The target is a DUF4288 domain-containing protein.

Target sequence: MKWFVVRYIYQIITGEGDHSPQFDEQLRLTIATNCDEALAKAERQAEDFHRPFRNCNGDMVNWNFICVADLYEIESPTDGAEVASVLHEPEDVNAFLDHVNQHKTYLQQLLPFSTPSIKLF

Starting binder sequence: SAFDQLLEILHYLFREAAQEIENPPPKEQLLDAIKVVILDIRRNKDSLDEDDVAGKIDWLADFAEELGDEQAVEVVEAFVEEANELIEEYYENN

The two are predicted to dock like this:
Amino acid sequence: MKWFVVRYIYQIITGEGDHSPQFDEQLRLTIATNCDEALAKAERQAEDFHRPFRNCNGDMVNWNFICVADLYEIESPTDGAEVASVLHEPEDVNAFLDHVNQHKTYLQQLLPFSTPSIKLF
Amino acid sequence: SAFDQLLEILHYLFREAAQEIENPPPKEQLLDAIKVVILDIRRNKDSLDEDDVAGKIDWLADFAEELGDEQAVEVVEAFVEEANELIEEYYENN
């Protein structure tokens, strides 16, 4: 059995879809013996990951599967393994770095929520 | 923008909430519900005030109750409280 990263593309459709298009790009891990099996498995499972529900306005919401847009084998997930990489070449470097640092600050603000039951000492 | 950063943090907060939910079906459904809420708030940014944004976040607790998992409700209610503090802070500074 081998591990694969699979990139799924969905369109989120609310009600009759009379709104601007919204898309959800998901990366999921899957196990299969080879790429062909991984792709077939991914396409079979794609519609099972999401169930329709009504939002706060009473409109039905659906994840409409579009395609598997990427699939590649990885080593078994291990500490420090790279599972994805995104290269940036921003035109405004300071704006990019300010955004990164602000996100780091918000992450640090949220850390207490990650371990509320561990702090017995 | 500062508003987009608020929405990214709220999405992250509820991904953390979902990780605390023990049962997979309520966990996965919460992950979908927060995506829908975030997208709805972003789409209607110019017409929503603080109470509107907080109300949409509060709905996640109602959604959790409909899933019928008591542990999920307790987790979501705690994180909704924290989310409302972040929302209040945003509107005080912007």

All structures and binding effects described here were predicted by computation, not measured.

## Step 1: Position 36

The binder edit V36S was predicted to be beneficial. On helix 2, valine had packed against the target's Phe53, Val61 and Trp63. The smaller, polar serine reached only Phe53, and the binder's Asp32 lost its own contact with that ring. These losses do not explain the gain, but the variant became the best design so far.

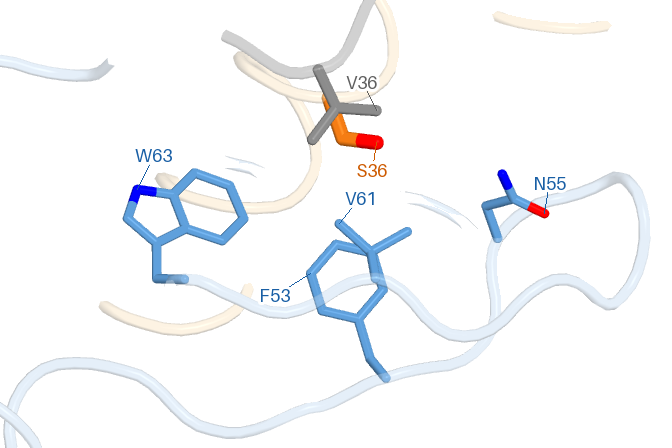
V36S beside target Phe53, Asn55, Val61 and Trp63, with the old side chain in gray, the new one in orange and target residues in blue. Each close-up shows one of several predicted models, with close polar atoms joined by dashes; the discussion ignores those that don't recur across predictions.

## Step 2: Position 47

S47T was predicted to be neutral and was not kept. Neither serine nor threonine at this helix 2 position made lasting contact with the target, so the extra methyl group probably had little to act on.

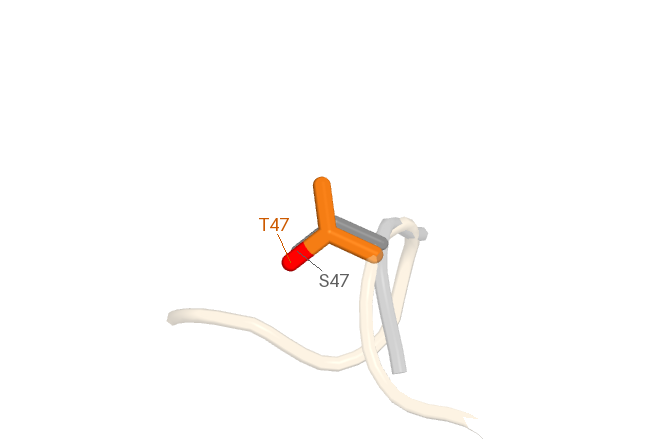
S47T, with no target residue near enough to be drawn.

## Step 3: Position 12

For Y12L, on helix 1, the prediction was neutral. Tyrosine had rested against the target's Leu110 and Ser114, whereas leucine lay against Tyr106 and Leu110. The binder's Gln5 picked up target Gln102, while its Ile9 let go of Leu110. Either side chain apparently suited this largely nonpolar surface, and the Step 1 design stayed.

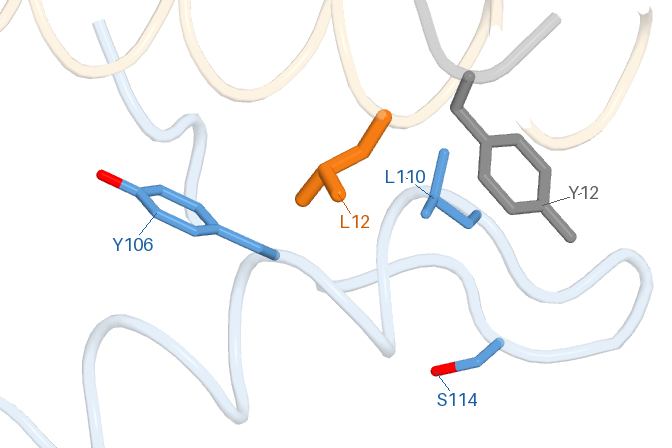
Y12L near target Tyr106, Leu110 and Ser114.

## Step 4: Positions 12, 16, 36 and 55

Together, Y12L, E16F, S36D and G55A were predicted to be neutral. The binder shifted, with Leu12 and Phe16 both resting on target Leu110. Asp36 kept serine's contact with Phe53, reached Val61 and hydrogen-bonded to Asn55, while position 55 of the binder stayed clear of the target. The added contacts brought no net gain, and the set was dropped.

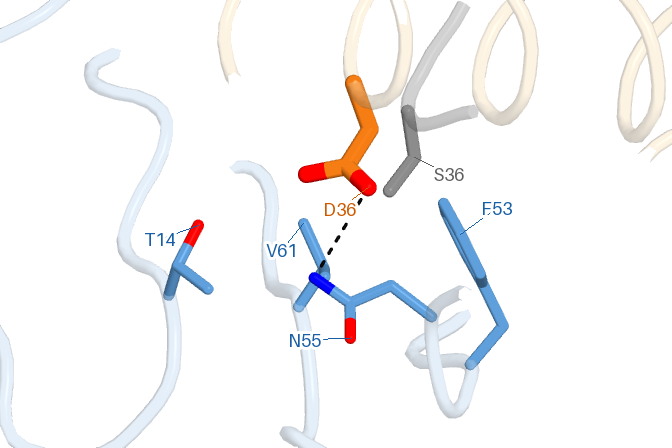
S36D among target Thr14, Phe53, Asn55 and Val61.

## Step 5: Positions 16, 56, 59 and 86

The combination E16T, K56R, W59F and L86N was predicted to be strongly deleterious. No reliable bound arrangement emerged, and it was discarded. Of the residues replaced, only Trp59 on helix 3 had been well engaged, covering the target's Phe53, Asn55 and Cys56. Shrinking that ring is a plausible cause, though it was not tested alone.

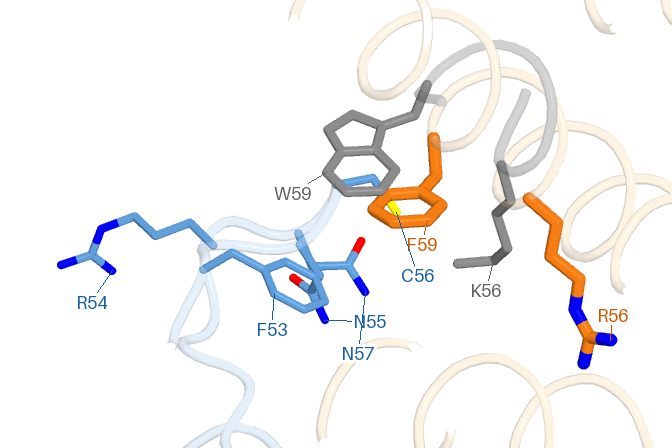
W59F and K56R laid onto the earlier design's pose, near target Phe53, Asn55, Cys56 and Asn57.

## Step 6: Positions 8, 12, 36 and 43

E8W, Y12L, S36K and R43T were predicted to be deleterious as a group and were not kept. Trp8 spread from target Tyr106 onto His103 and Leu107, and Leu12 held only Leu110. Lys36 traded Phe53 for Ile12 and Val61, adding hydrogen bonds to Thr14 and Gln22. The short Thr43, however, gave up arginine's packing on His19 and its hydrogen bond to Gln22, which may have outweighed the additions.

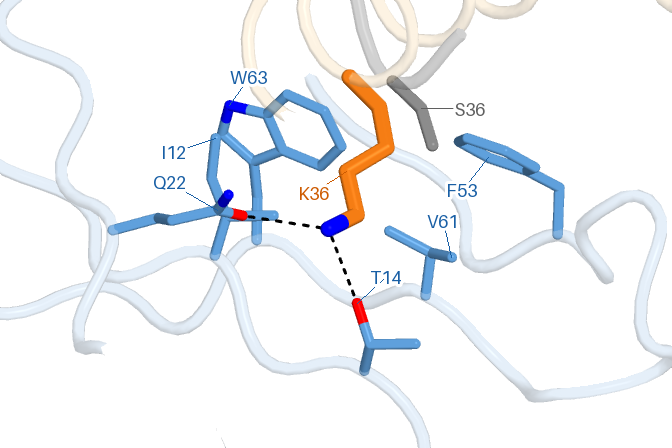
S36K near target Ile12, Thr14, Gln22, Phe53 and Val61.

## Step 7: Positions 8, 32, 39 and 59

With E8D, D32H, L39M and W59F, the predicted effect was strongly deleterious. The binder moved, although Asp8 still met target Tyr106 and Met39 added Ile12 to its contact with Gln22. His32 gained Phe49 but lacked aspartate's hydrogen bond to His50, and Phe59 no longer reached Phe53. Either loss could have mattered, and the variant was dropped.

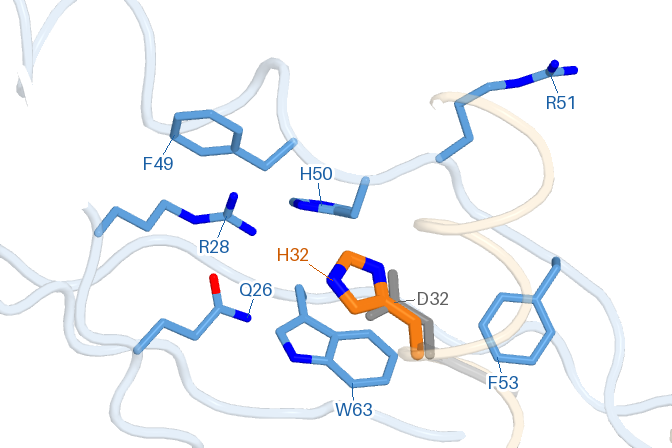
D32H near target Phe49, His50 and Trp63.

## Step 8: Positions 9, 16, 35 and 63

I9V, E16Y, K35H and F63I were also predicted to be strongly deleterious. Val9 touched target Tyr106 instead of Leu110, and Tyr16 settled against Leu110 and Ser114, where glutamate had only grazed the surface. But His35, shorter than lysine and mostly uncharged, lost the salt bridge to Asp24, and Ile63 fell short of Phe53. Those losses offer a likely explanation, and the edits were set aside.

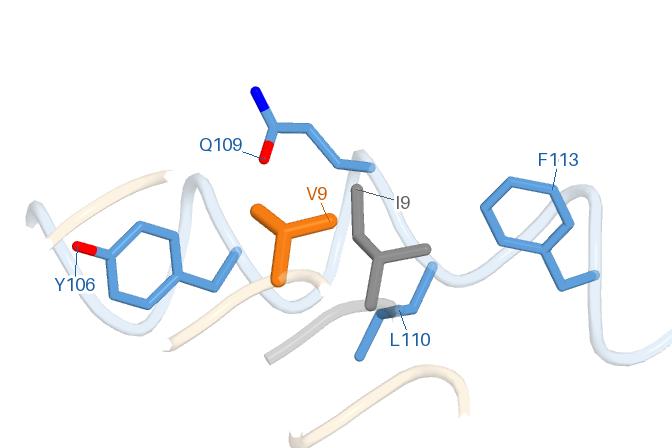
I9V beside target Tyr106, Gln109, Leu110 and Phe113.

## Step 9: Positions 9, 28, 33 and 39

The prediction for I9N, E28D, A33L and L39M was strongly deleterious, so none was kept. Asn9 exchanged nonpolar packing on target Leu110 for a hydrogen bond to Gln109. Asp28 lost glutamate's faint contacts, while Leu33 and Met39 kept their partners, Phe53 and Gln22. The binder's Trp59 came off Phe53, perhaps crowded out by the bulkier residue at 33.

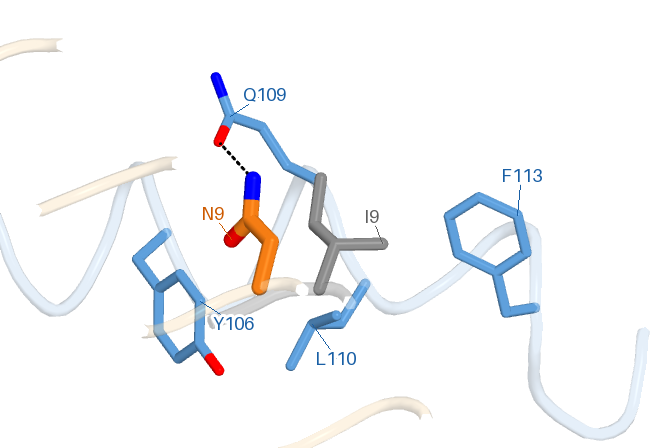
I9N near target Tyr106, Gln109 and Leu110.

## Step 10: Positions 16, 32, 63 and 82

Combining E16D, D32N, F63A and E82D was predicted to be strongly deleterious. Asn32 preserved aspartate's contacts, including the hydrogen bond to target His50. The other edits shortened side chains and left them out of reach: Ala63 lost Phe53, Asp82 lost Leu120, and Asp16 lost even a glancing touch. Removing the aromatic ring at 63 may have been especially costly. The Step 1 design remained the best so far.

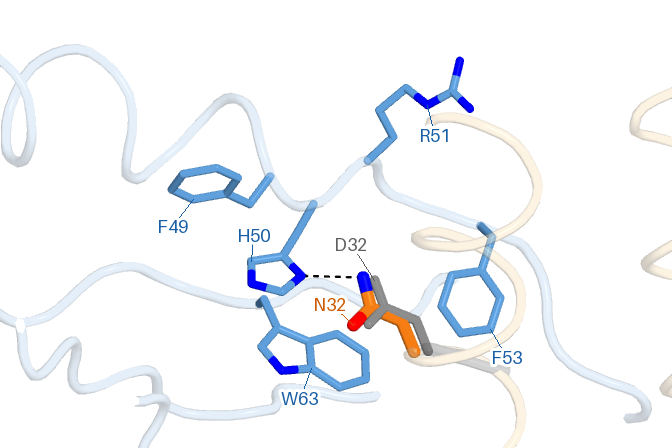
D32N beside target His50, Phe53 and Trp63.

## Step 11: Position 9

On its own, I9Q was predicted to be neutral and was not adopted. Glutamine kept isoleucine's packing on target Leu110 and added a hydrogen bond involving the backbone with Tyr106. Its methylene groups may have let this polar residue stand in for a nonpolar one.

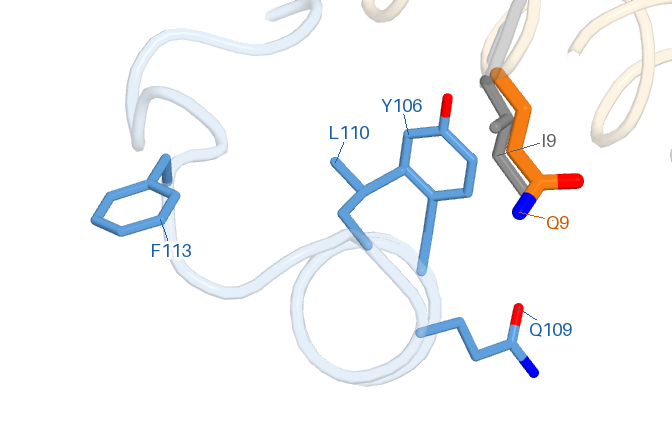
I9Q near target Tyr106, Gln109 and Leu110.

## Step 12: Positions 9, 12, 16 and 43

I9Q, Y12L, E16F and R43E were predicted to be beneficial together. The binder shifted, placing Gln9 on target Tyr106 and Leu12 on Tyr106 and Leu110. Phe16 covered Leu107, Leu110, Leu111 and Ser114, a largely greasy patch better matched to a ring than to glutamate. Glu43 kept His19 and replaced arginine's hydrogen bond to Gln22 with bonds to the side chain and backbone of Ser20. The binder's Glu8 also formed hydrogen bonds to His99 and His103.

I9Q and Y12L had each been neutral alone, and E16F had appeared in a neutral set, so no single edit can take the credit. All four were carried into the new best design so far.

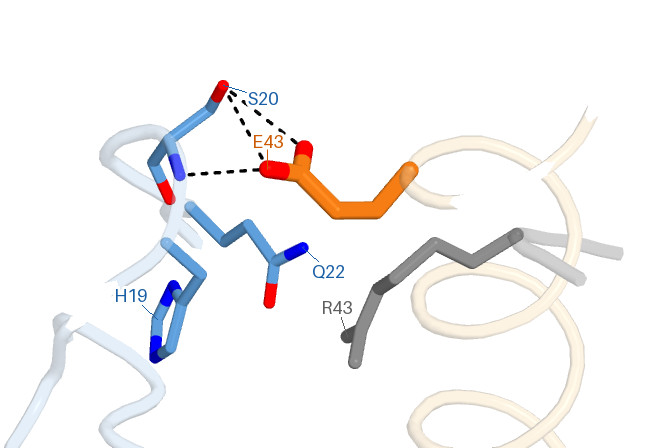
R43E beside target His19, Ser20 and Gln22.

## Step 13: Positions 8, 13, 36 and 82

E8G, L13M, S36M and E82L proved strongly deleterious in the prediction and were discarded. Met36 extended from target Phe53 to Asn55 and Val61, and Leu82 added Leu120 to Phe113. Helix 1, though, lost its holds: Gly8 had no side chain for His99 and His103, and Met13 left Leu110. Glycine may also have loosened the helix itself.

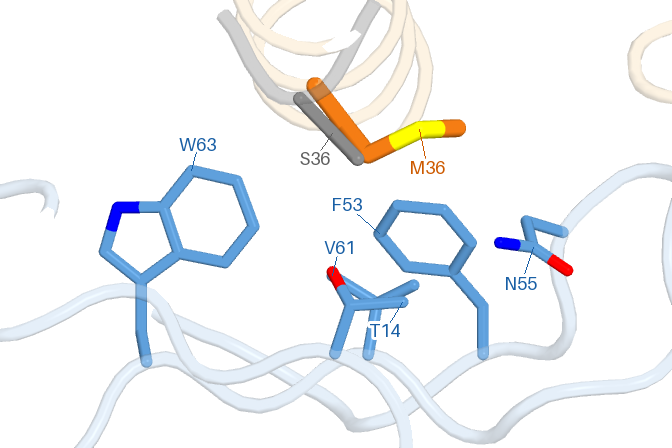
S36M near target Phe53, Asn55 and Val61.

## Step 14: Positions 39, 43, 63 and 79

The set L39Y, E43K, F63L and F79Y was predicted to be strongly deleterious. Tyr39 stayed on target Gln22 and hydrogen-bonded to His19 and Ser20, but the oppositely charged Lys43 lost glutamate's grip on that loop. Leu63 and the unchanged Ser36 both left Phe53, and Tyr79 merely brushed Phe113, where phenylalanine had packed. The new hydrogen bonds apparently could not compensate, and the set was dropped.

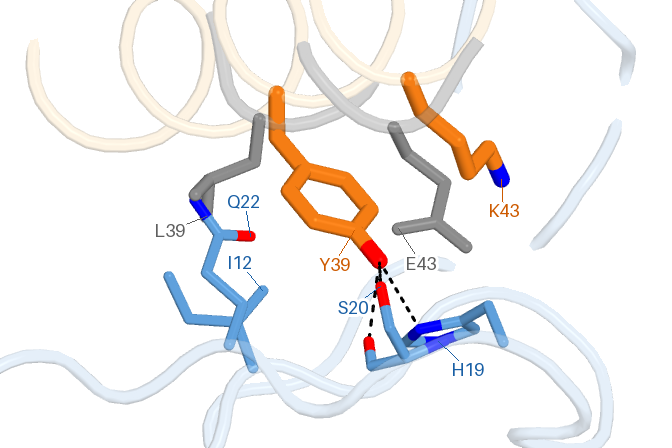
L39Y and E43K near target Ile12, His19, Ser20 and Gln22.

## Step 15: Positions 32, 36, 43 and 63

For D32N, S36R, E43Y and F63A, the prediction was again strongly deleterious. The variant had no dependable placement on the target and was not kept. It altered residues that had held the target's His50, Phe53 and Ser20 all at once, so the cause could not be singled out.

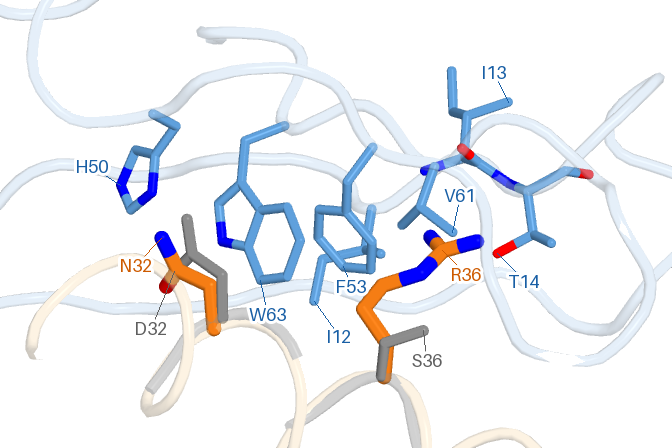
D32N and S36R laid onto the earlier design's pose, near target His50, Phe53, Val61 and Trp63.

## Step 16: Positions 16, 28, 39 and 79

F16M, E28D, L39I and F79W were predicted to be deleterious and were left behind. Position 28 stayed off the target, and Ile39 added Ile12 to Gln22. Met16 retained only Ser114, abandoning the target's leucines, while Trp79 lost Phe113 and the binder's Glu8 lost His99. Poorer coverage of the target's helical surface probably contributed.

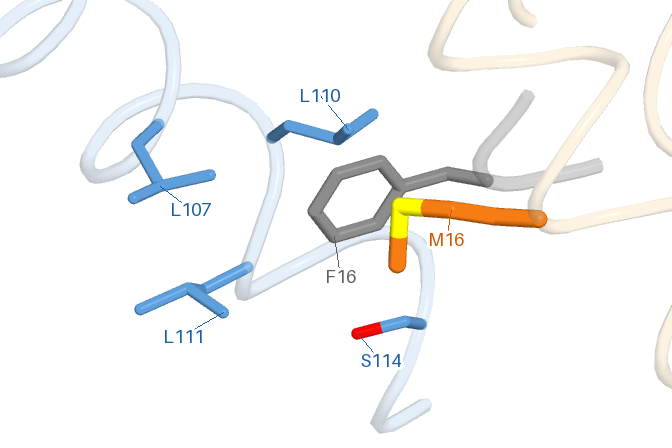
F16M beside target Leu107, Leu110, Leu111 and Ser114.

## What the predictions favor

The best design overall came from Step 12 and carried I9Q, Y12L, E16F, V36S and R43E. It was predicted to bind far better than the start, with a confidently modelled interface.

Final binder sequence: SAFDQLLEQLHLLFRFAAQEIENPPPKEQLLDAIKSVILDIRENKDSLDEDDVAGKIDWLADFAEELGDEQAVEVVEAFVEEANELIEEYYENN

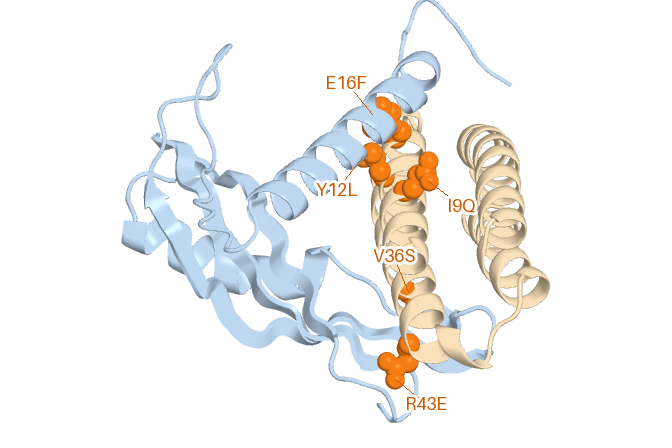
The final complex, with the target in pale blue, the binder in pale orange and side chains that differ from the start as orange spheres.

Against the target's helical surface, the predictions favor nonpolar cover: binder Leu12 and Leu13 on Leu110, Phe16 across the leucine patch, and Phe79 on Phe113. Polar residues fit alongside, with Glu8 bonding to His99 and His103 and Gln9 resting on Tyr106.

Around the target's Phe53, they favor the large aromatics Trp59 and Phe63, with small side chains at binder positions 33 and 36. The rest of helix 2 supplies mostly polar pairings: Asp32 with target His50, Lys35 with Asp24, and Glu43 with Ser20, while Leu39 packs on Gln22.

The changes to avoid are shrinking the rings at 16, 59 or 63 and removing those polar partners, although this evidence came from combined edits. Extra contacts alone were a poor guide: no variant that enlarged Ser36 was predicted to improve binding, even when it touched more of the target.